Side-chain edits in a nanobody modelled against a PadR family regulator

The target is a PadR family transcriptional regulator from Mycoplasmatota, and the sequence used here may represent one domain of it.

Target sequence: MISSDVIRGHIDTIILNLLTDKDMYGYELVSVIKEKSNSLFNIKEATLYSVLQRLETKELIVSYFGEKSHGRKRRYYKITPLGRAYLKEMIEEWKILKNIMHHMLGVQKDE

The binder is a nanobody of 113 residues, numbered sequentially along the chain, as is the target.

Starting nanobody: DVQLQASGGGSVQAGGSLRLSCVASQNISRFFDIGWYRQVPGSQRERVALILRRIISIAGSVEGRFTISRDNAKNSIYLQMNNLKPEDSAVYYCRALLNGEYWGQGTQVTVSS

Structure prediction before any mutation:
Amino acid sequence: MISSDVIRGHIDTIILNLLTDKDMYGYELVSVIKEKSNSLFNIKEATLYSVLQRLETKELIVSYFGEKSHGRKRRYYKITPLGRAYLKEMIEEWKILKNIMHHMLGVQKDE
Amino acid sequence: DVQLQASGGGSVQAGGSLRLSCVASQNISRFFDIGWYRQVPGSQRERVALILRRIISIAGSVEGRFTISRDNAKNSIYLQMNNLKPEDSAVYYCRALLNGEYWGQGTQVTVSS
């Protein structure tokens, strides 16, 4: 398990990156995050919806209702063009941070 | 608390130009984003132009005609509007995002044919 404090600064980037593959609904995002992190990151549902609301306020994503299932509509989330541009910048910043941490912590890239 | 003061609106003939200004009460580099929205009566506000970090986003309907710029020393952003069309007539609002949304009072732009 990774500390929530460590992941908090990157959760927006993670969710945006997942949405570049396809539009997803909330439960789907919870499941995909758990699966892709090999269960090292299990986001709580309430936290996920808080993040999604923040991303929507920032206009990095939009939501829409998909087809009905069992009498219920599912709310899907879609990354916007602004969200894709923002994600690109965040990925480049992450690469820089990764190299800084490798150097400052004494971890050799070629080992 | 954030305050935004928008100015520069007015009446102009189609094909003309206007320059809108928005002055913020805080250093604009602190905002997640800052930009211009517009609204015609009976419609929702729509984004016109936005500065987010190094990203500049311009709405497709005004691409090539409008540009956004900033002056950090004056805590200001500007919307240069060229080749104005009657459909550009609206109230233009400066909007900034920080810990919440902050809106200026708006400035009327009227483009006559």

The site on the target comprises the helical residues T57, K58, L82, A85, Y86, E89, M90 and E93, together with the loop residues E59 and L60. It thus offers both nonpolar surface and charged groups. All structures and outcomes below are computed rather than measured, and every statement about binding rests on a prediction of the interface. Each mutant is made from the best design so far and compared with it.

Mutant 1. With F32→Y, the binder likely ranks far below the starting design. The binder's F32, in CDR1, packs against target K58 and Y86, whereas the tyrosine mutant cannot be placed on the target with confidence. Tyrosine adds only a hydroxyl to the ring, so a reasonable inference is that this spot lacks either the room or a hydrogen-bonding partner for it.

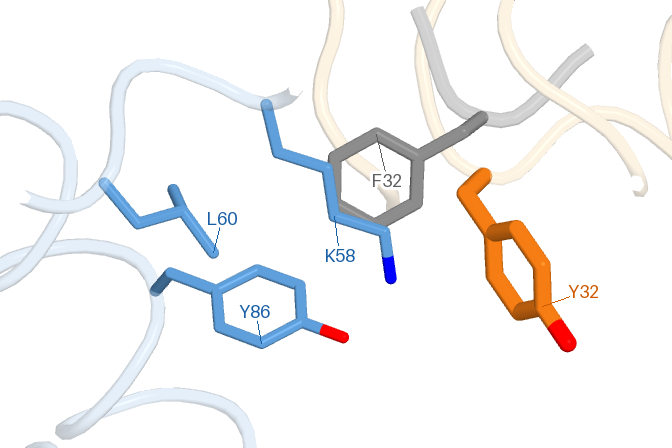
F32→Y beside target K58, L60 and Y86, with the old side chain in gray, the new one in orange and target residues in blue. Only one of the repeated predictions is pictured each time, with dashes for its possible hydrogen bonds; the text follows the consensus of the predictions, so the two can differ.

Mutant 2. For I55→F, predicted binding deteriorates sharply. The binder's I55, in CDR2, lies against target A85, Y86 and E89, and with phenylalanine the model finds no reliable complex. Both side chains are hydrophobic, which suggests a problem of shape: a broad, rigid ring may not settle into the stretch of helix that accommodates isoleucine.

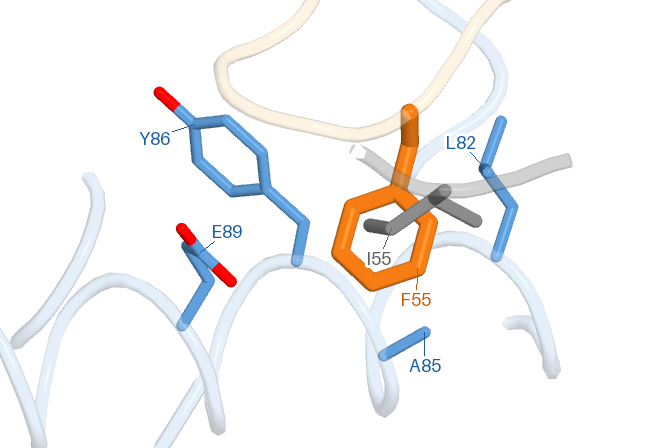
I55→F with target L82, A85, Y86 and E89.

Mutant 3. The S57→N mutant, modelled with the target, is seemingly a weaker binder. The binder's S57, in CDR2, only grazes target L82, yet asparagine here leaves the position of the whole nanobody uncertain. So slight a contact does not explain the result.

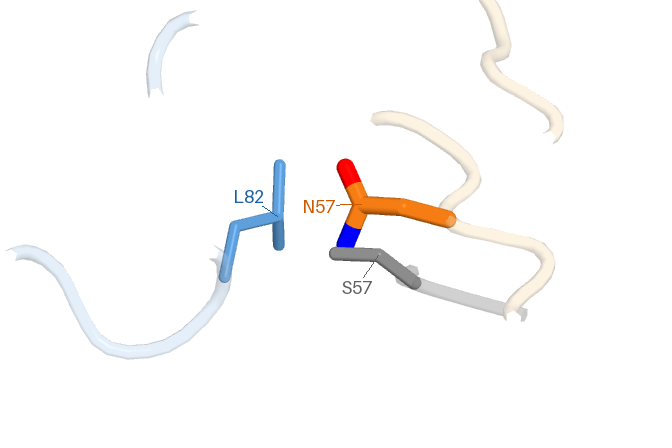
S57→N near target L82.

Mutant 4. According to the model, binding after L52→A falls steeply. Leucine at this CDR2 position rests on target L82 and Y86, and the alanine mutant has no dependable binding mode. Cutting the side chain back to a methyl group probably leaves these nonpolar target residues without a close partner.

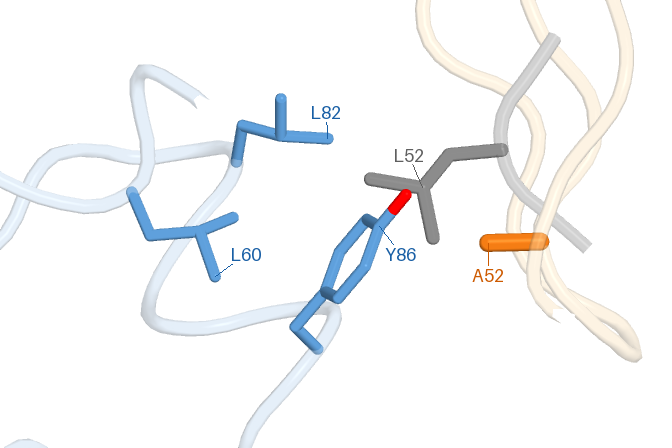
L52→A with target L60, L82 and Y86.

Mutant 5. For this binder, F32→P is predicted to hinder binding. The ring that lies against target K58 and Y86 is gone, and no convincing complex emerges. Proline is nonpolar, but it probably cannot reach as far as phenylalanine, and it also constrains the CDR1 backbone.

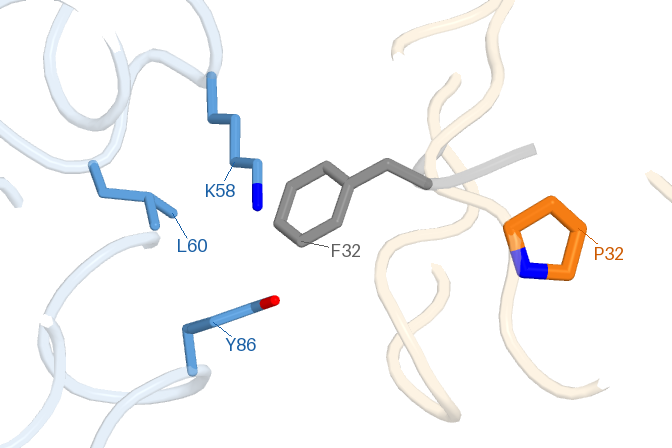
F32→P with target K58, L60 and Y86.

Mutant 6. Consider S57→H, which is expected to hurt binding. Serine's light touch on target L82 gives way, as with asparagine, to an uncertain placement of the binder. The contacts again offer no clear cause.

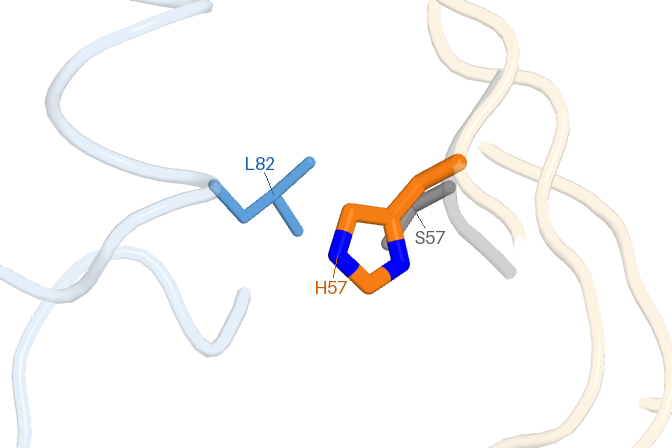
S57→H near target L82.

Mutant 7. With I55→V, the binder likely ranks far below the best design so far. Valine keeps the branching of isoleucine and is just one carbon smaller, yet the model no longer docks the nanobody reliably. Taken with the phenylalanine mutant, this suggests that packing against target A85, Y86 and E89 demands a close fit, with little tolerance for a larger or a smaller side chain.

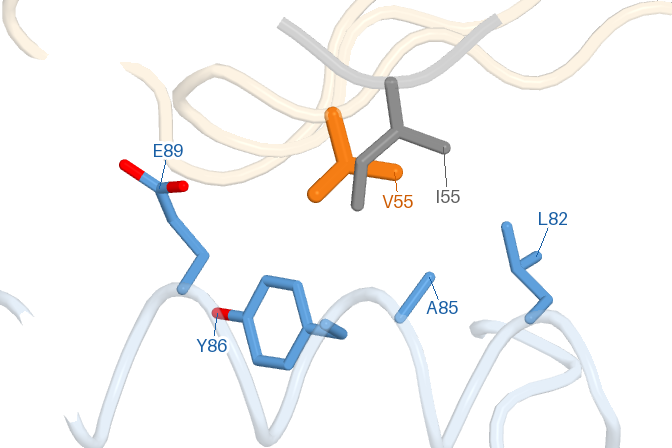
I55→V with target L82, A85, Y86 and E89.

Mutant 8. For L50→R, computed binding deteriorates greatly. The binder's L50, in CDR2, packs against target L82, and the arginine mutant yields no trustworthy arrangement. Although the target's acidic E59 is nearby, a long, charged side chain is presumably a poor substitute in a contact between leucines.

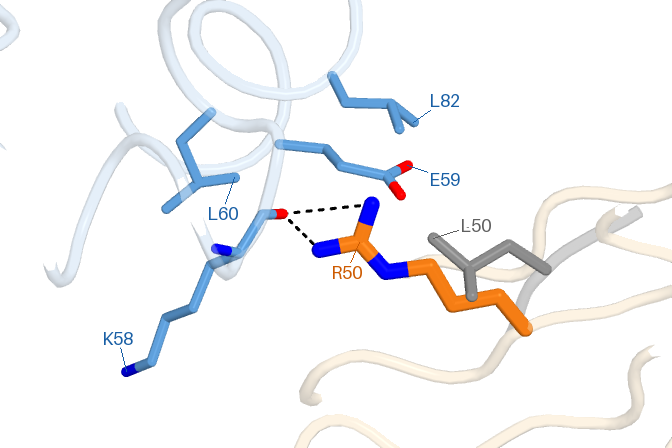
L50→R with target K58, E59, L60 and L82.

Mutant 9. The F32→G mutant appears in the model to be a weaker binder. Glycine has no side chain to lay against target K58 and Y86, and the complex becomes ill defined. The predicted losses with glycine and proline are both smaller than with tyrosine, so a mismatched ring may cost more here than a missing one. Phenylalanine stays.

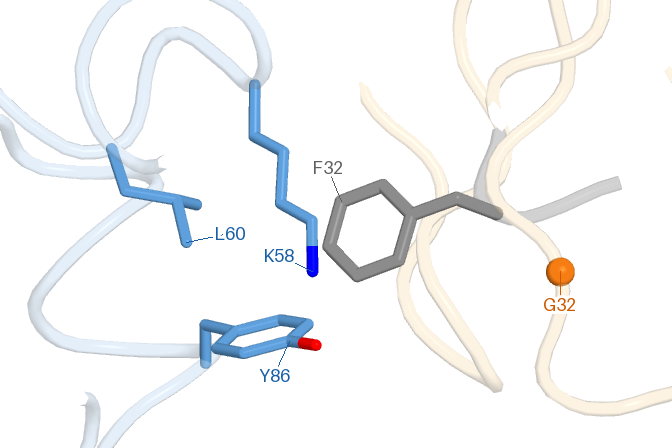
F32→G with target K58, L60 and Y86.

Mutant 10. Modelled binding after L52→R moves far downward. Where leucine covers target L82 and Y86, arginine gives no credible docking. Alanine lacks bulk, while arginine has bulk but brings a charge that is costly to bury. Together they imply that this position needs a sizeable nonpolar side chain.

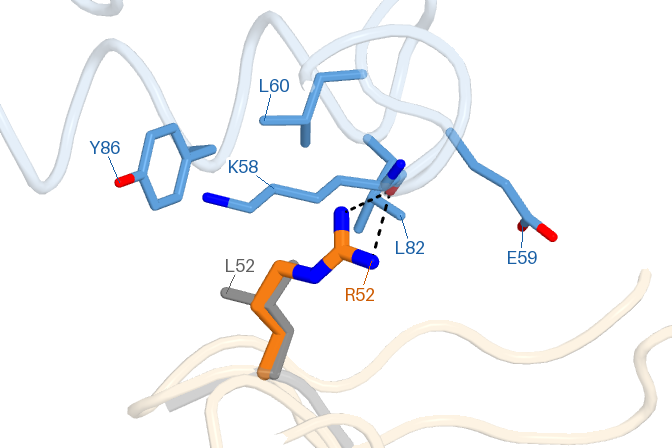
L52→R with target K58, E59, L60, L82 and Y86.

Mutant 11. For this nanobody, S57→D is predicted to help binding. Aspartate, like serine, merely brushes target L82, so the contacts do not account for the gain. Asparagine is almost the same size and fares worse, as does histidine, which hints that the negative charge matters, perhaps through an effect on the binder's own loop. The edit is carried forward.

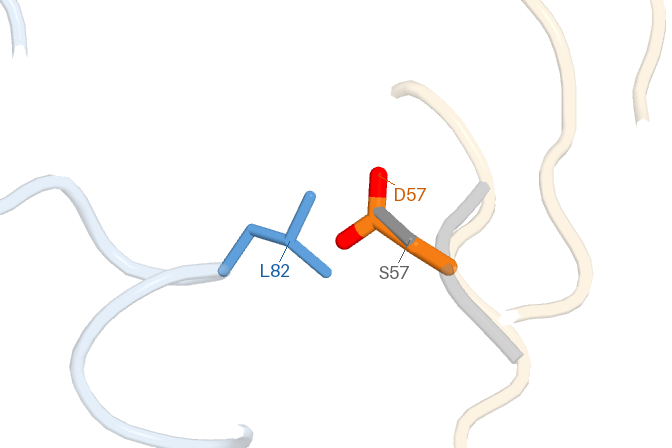
S57→D near target L82.

Mutant 12. Next comes D33→S, which is expected to strengthen binding. The binder's D33, in CDR1, makes only marginal contact with target K58, and serine makes no consistent contact at all. The gains appear elsewhere in the binder: framework R47 now packs against target E59, R95 in CDR3 forms a salt bridge with that glutamate, and L97 packs against target T57. Removing a negative charge may leave the arginines freer to engage E59. The edit joins S57→D in the best design so far.

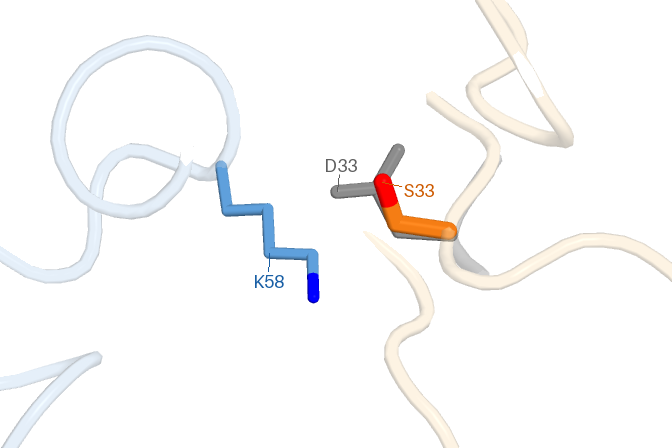
D33→S near target K58.

Mutant 13. With R54→K, the binder likely ranks alongside the best design so far. The binder's R54, in CDR2, forms a salt bridge with target E89 in the starting design, but by this stage it scarcely reaches that residue, and lysine does the same. Exchanging one positive side chain for another plausibly matters little at so loose a contact. Arginine is retained.

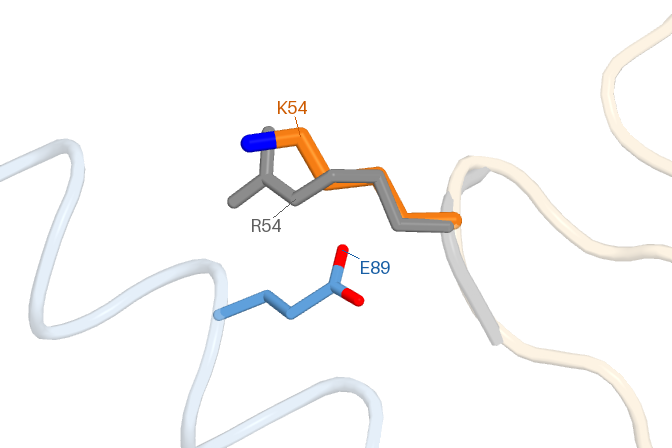
R54→K near target E89.

Mutant 14. For R95→K, predicted binding remains about the same. The binder's R95 makes a salt bridge with target E59 and a hydrogen bond to the backbone of target T57. Lysine preserves the salt bridge but not the hydrogen bond, which suggests that the charge pairing is the more important part. With no gain, R95 stays.

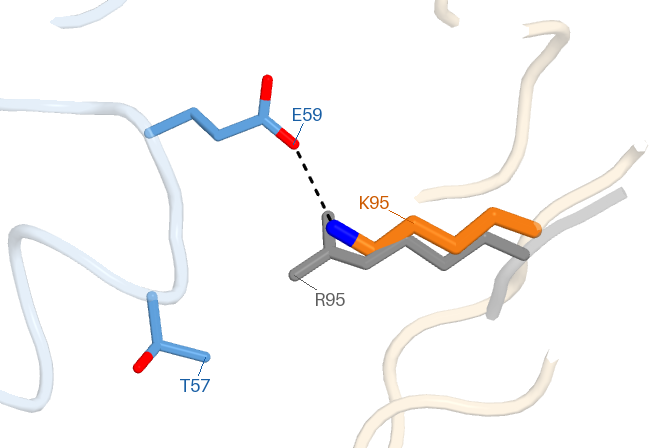
R95→K with target T57 and E59.

Mutant 15. The I55→N mutant, as modelled, is seemingly a much weaker binder. Isoleucine's packing on target A85, Y86 and E89 gives way to a complex that cannot be confidently defined. A polar amide is probably ill suited to covering a methyl group and an aromatic ring. With phenylalanine and valine also faring badly, the position appears to need both the shape and the nonpolar character of isoleucine.

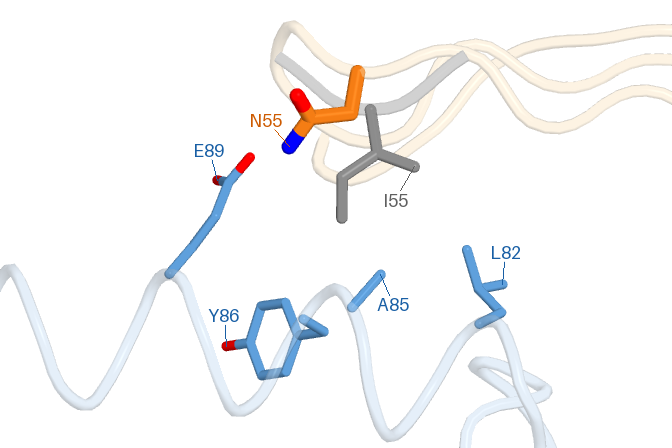
I55→N, laid onto the earlier design's pose, with target L82, A85, Y86 and E89.

Mutant 16. In the model, binding after L50→V declines. The shorter valine loses leucine's packing against target L82 and only skims target E59, while the binder's R47 also stops packing against E59. The loss is milder than that seen with arginine in the starting design. Staying nonpolar may limit the damage, but reaching L82 seems to take the length of leucine.

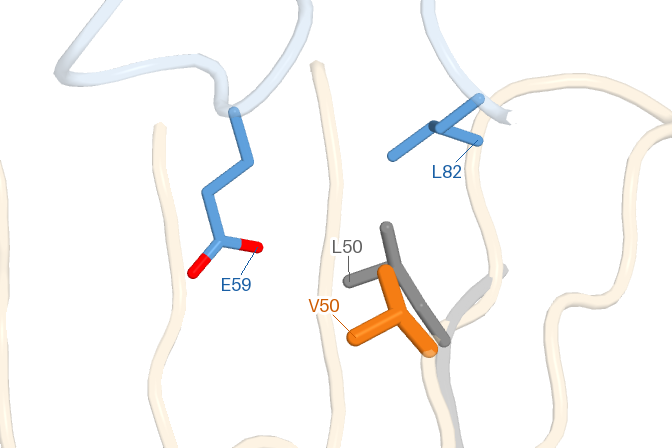
L50→V with target E59 and L82.

Mutant 17. For this binder, L97→V is computed to help binding. Leucine at this CDR3 position packs against target T57 and K58, whereas valine only just touches them. Reduced contact does not in itself explain a gain. The smaller side chain may relieve crowding, or its branching near the backbone may suit the loop. The edit is carried forward.

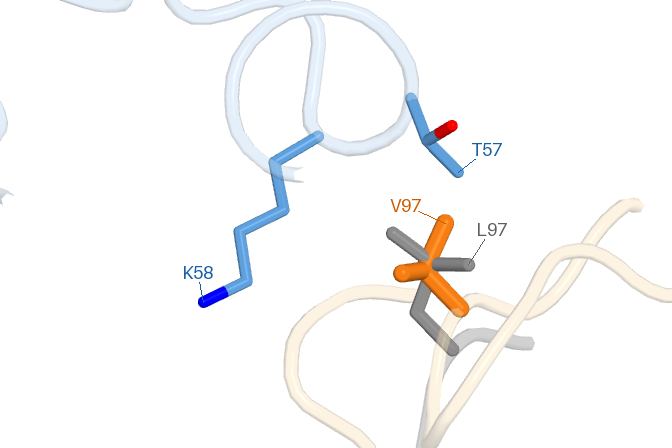
L97→V with target T57 and K58.

Mutant 18. Take R53→Y, which is predicted to hurt binding. The binder's R53, in CDR2, packs against target Y86 and M90 and forms salt bridges with target E89 and E93. Tyrosine packs against E89, M90 and E93 and hydrogen-bonds to E93, but it gives up the Y86 contact and the salt bridges. A neutral ring apparently cannot replace a side chain that combines a nonpolar stem with a positive tip. R53 is kept.

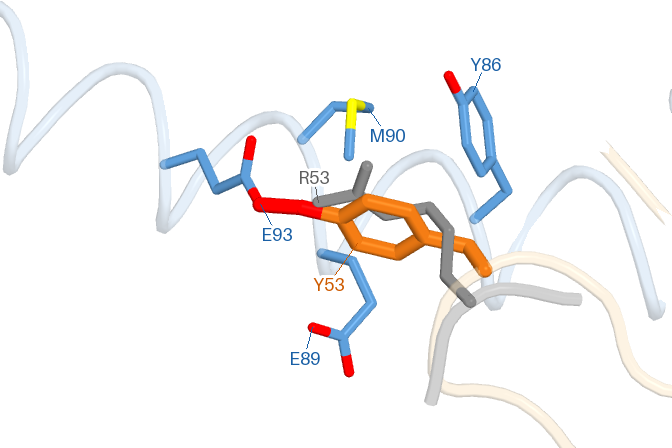
R53→Y with target Y86, E89, M90 and E93.

The best design overall is mutant 17, which carries D33→S/S57→D/L97→V. It is predicted to bind far better than the starting nanobody, and its interface is modelled with confidence.

Final nanobody: DVQLQASGGGSVQAGGSLRLSCVASQNISRFFSIGWYRQVPGSQRERVALILRRIIDIAGSVEGRFTISRDNAKNSIYLQMNNLKPEDSAVYYCRAVLNGEYWGQGTQVTVSS

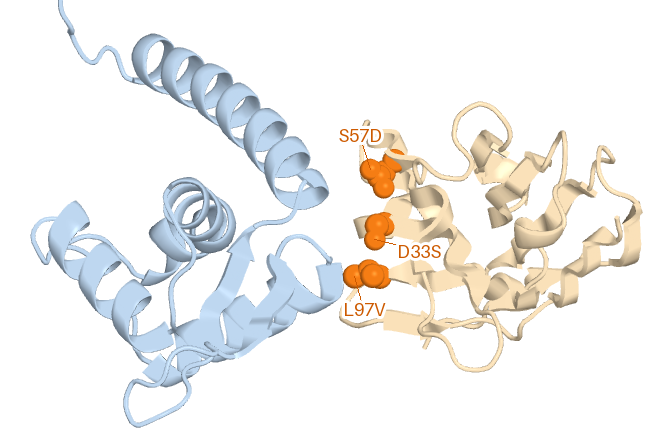
The whole final complex, with the target in pale blue, the binder in pale orange and the side chains that differ from the start as orange spheres.

The predictions favor a closely fitted nonpolar core on the binder. Its F32 lies against target K58, L60 and Y86, its L50 against target L82, its L52 against target L82 and Y86, and its I55 against target A85, Y86 and E89. Every replacement tried at these positions lowers predicted binding, including edits as conservative as F32→Y and I55→V.

Around that core, the predictions favor positive side chains facing the target's glutamates. The binder's R53 pairs with target E89 and E93. The binder's R47 and R95 pair with target E59, which also accepts a hydrogen bond from the binder's framework Y37, although positions 37 and 47 are not tested by edits. Lysine serves about as well as arginine at binder positions 54 and 95.

The predicted gains come from the margins, where the binder does better with serine at 33, aspartate at 57 and valine at 97, none of which makes firm contact with the target. The edits to avoid, on this evidence, are those that shrink, enlarge or add polarity to the core side chains, put asparagine or histidine at binder position 57, or trade the charge of the binder's R53 for a neutral ring.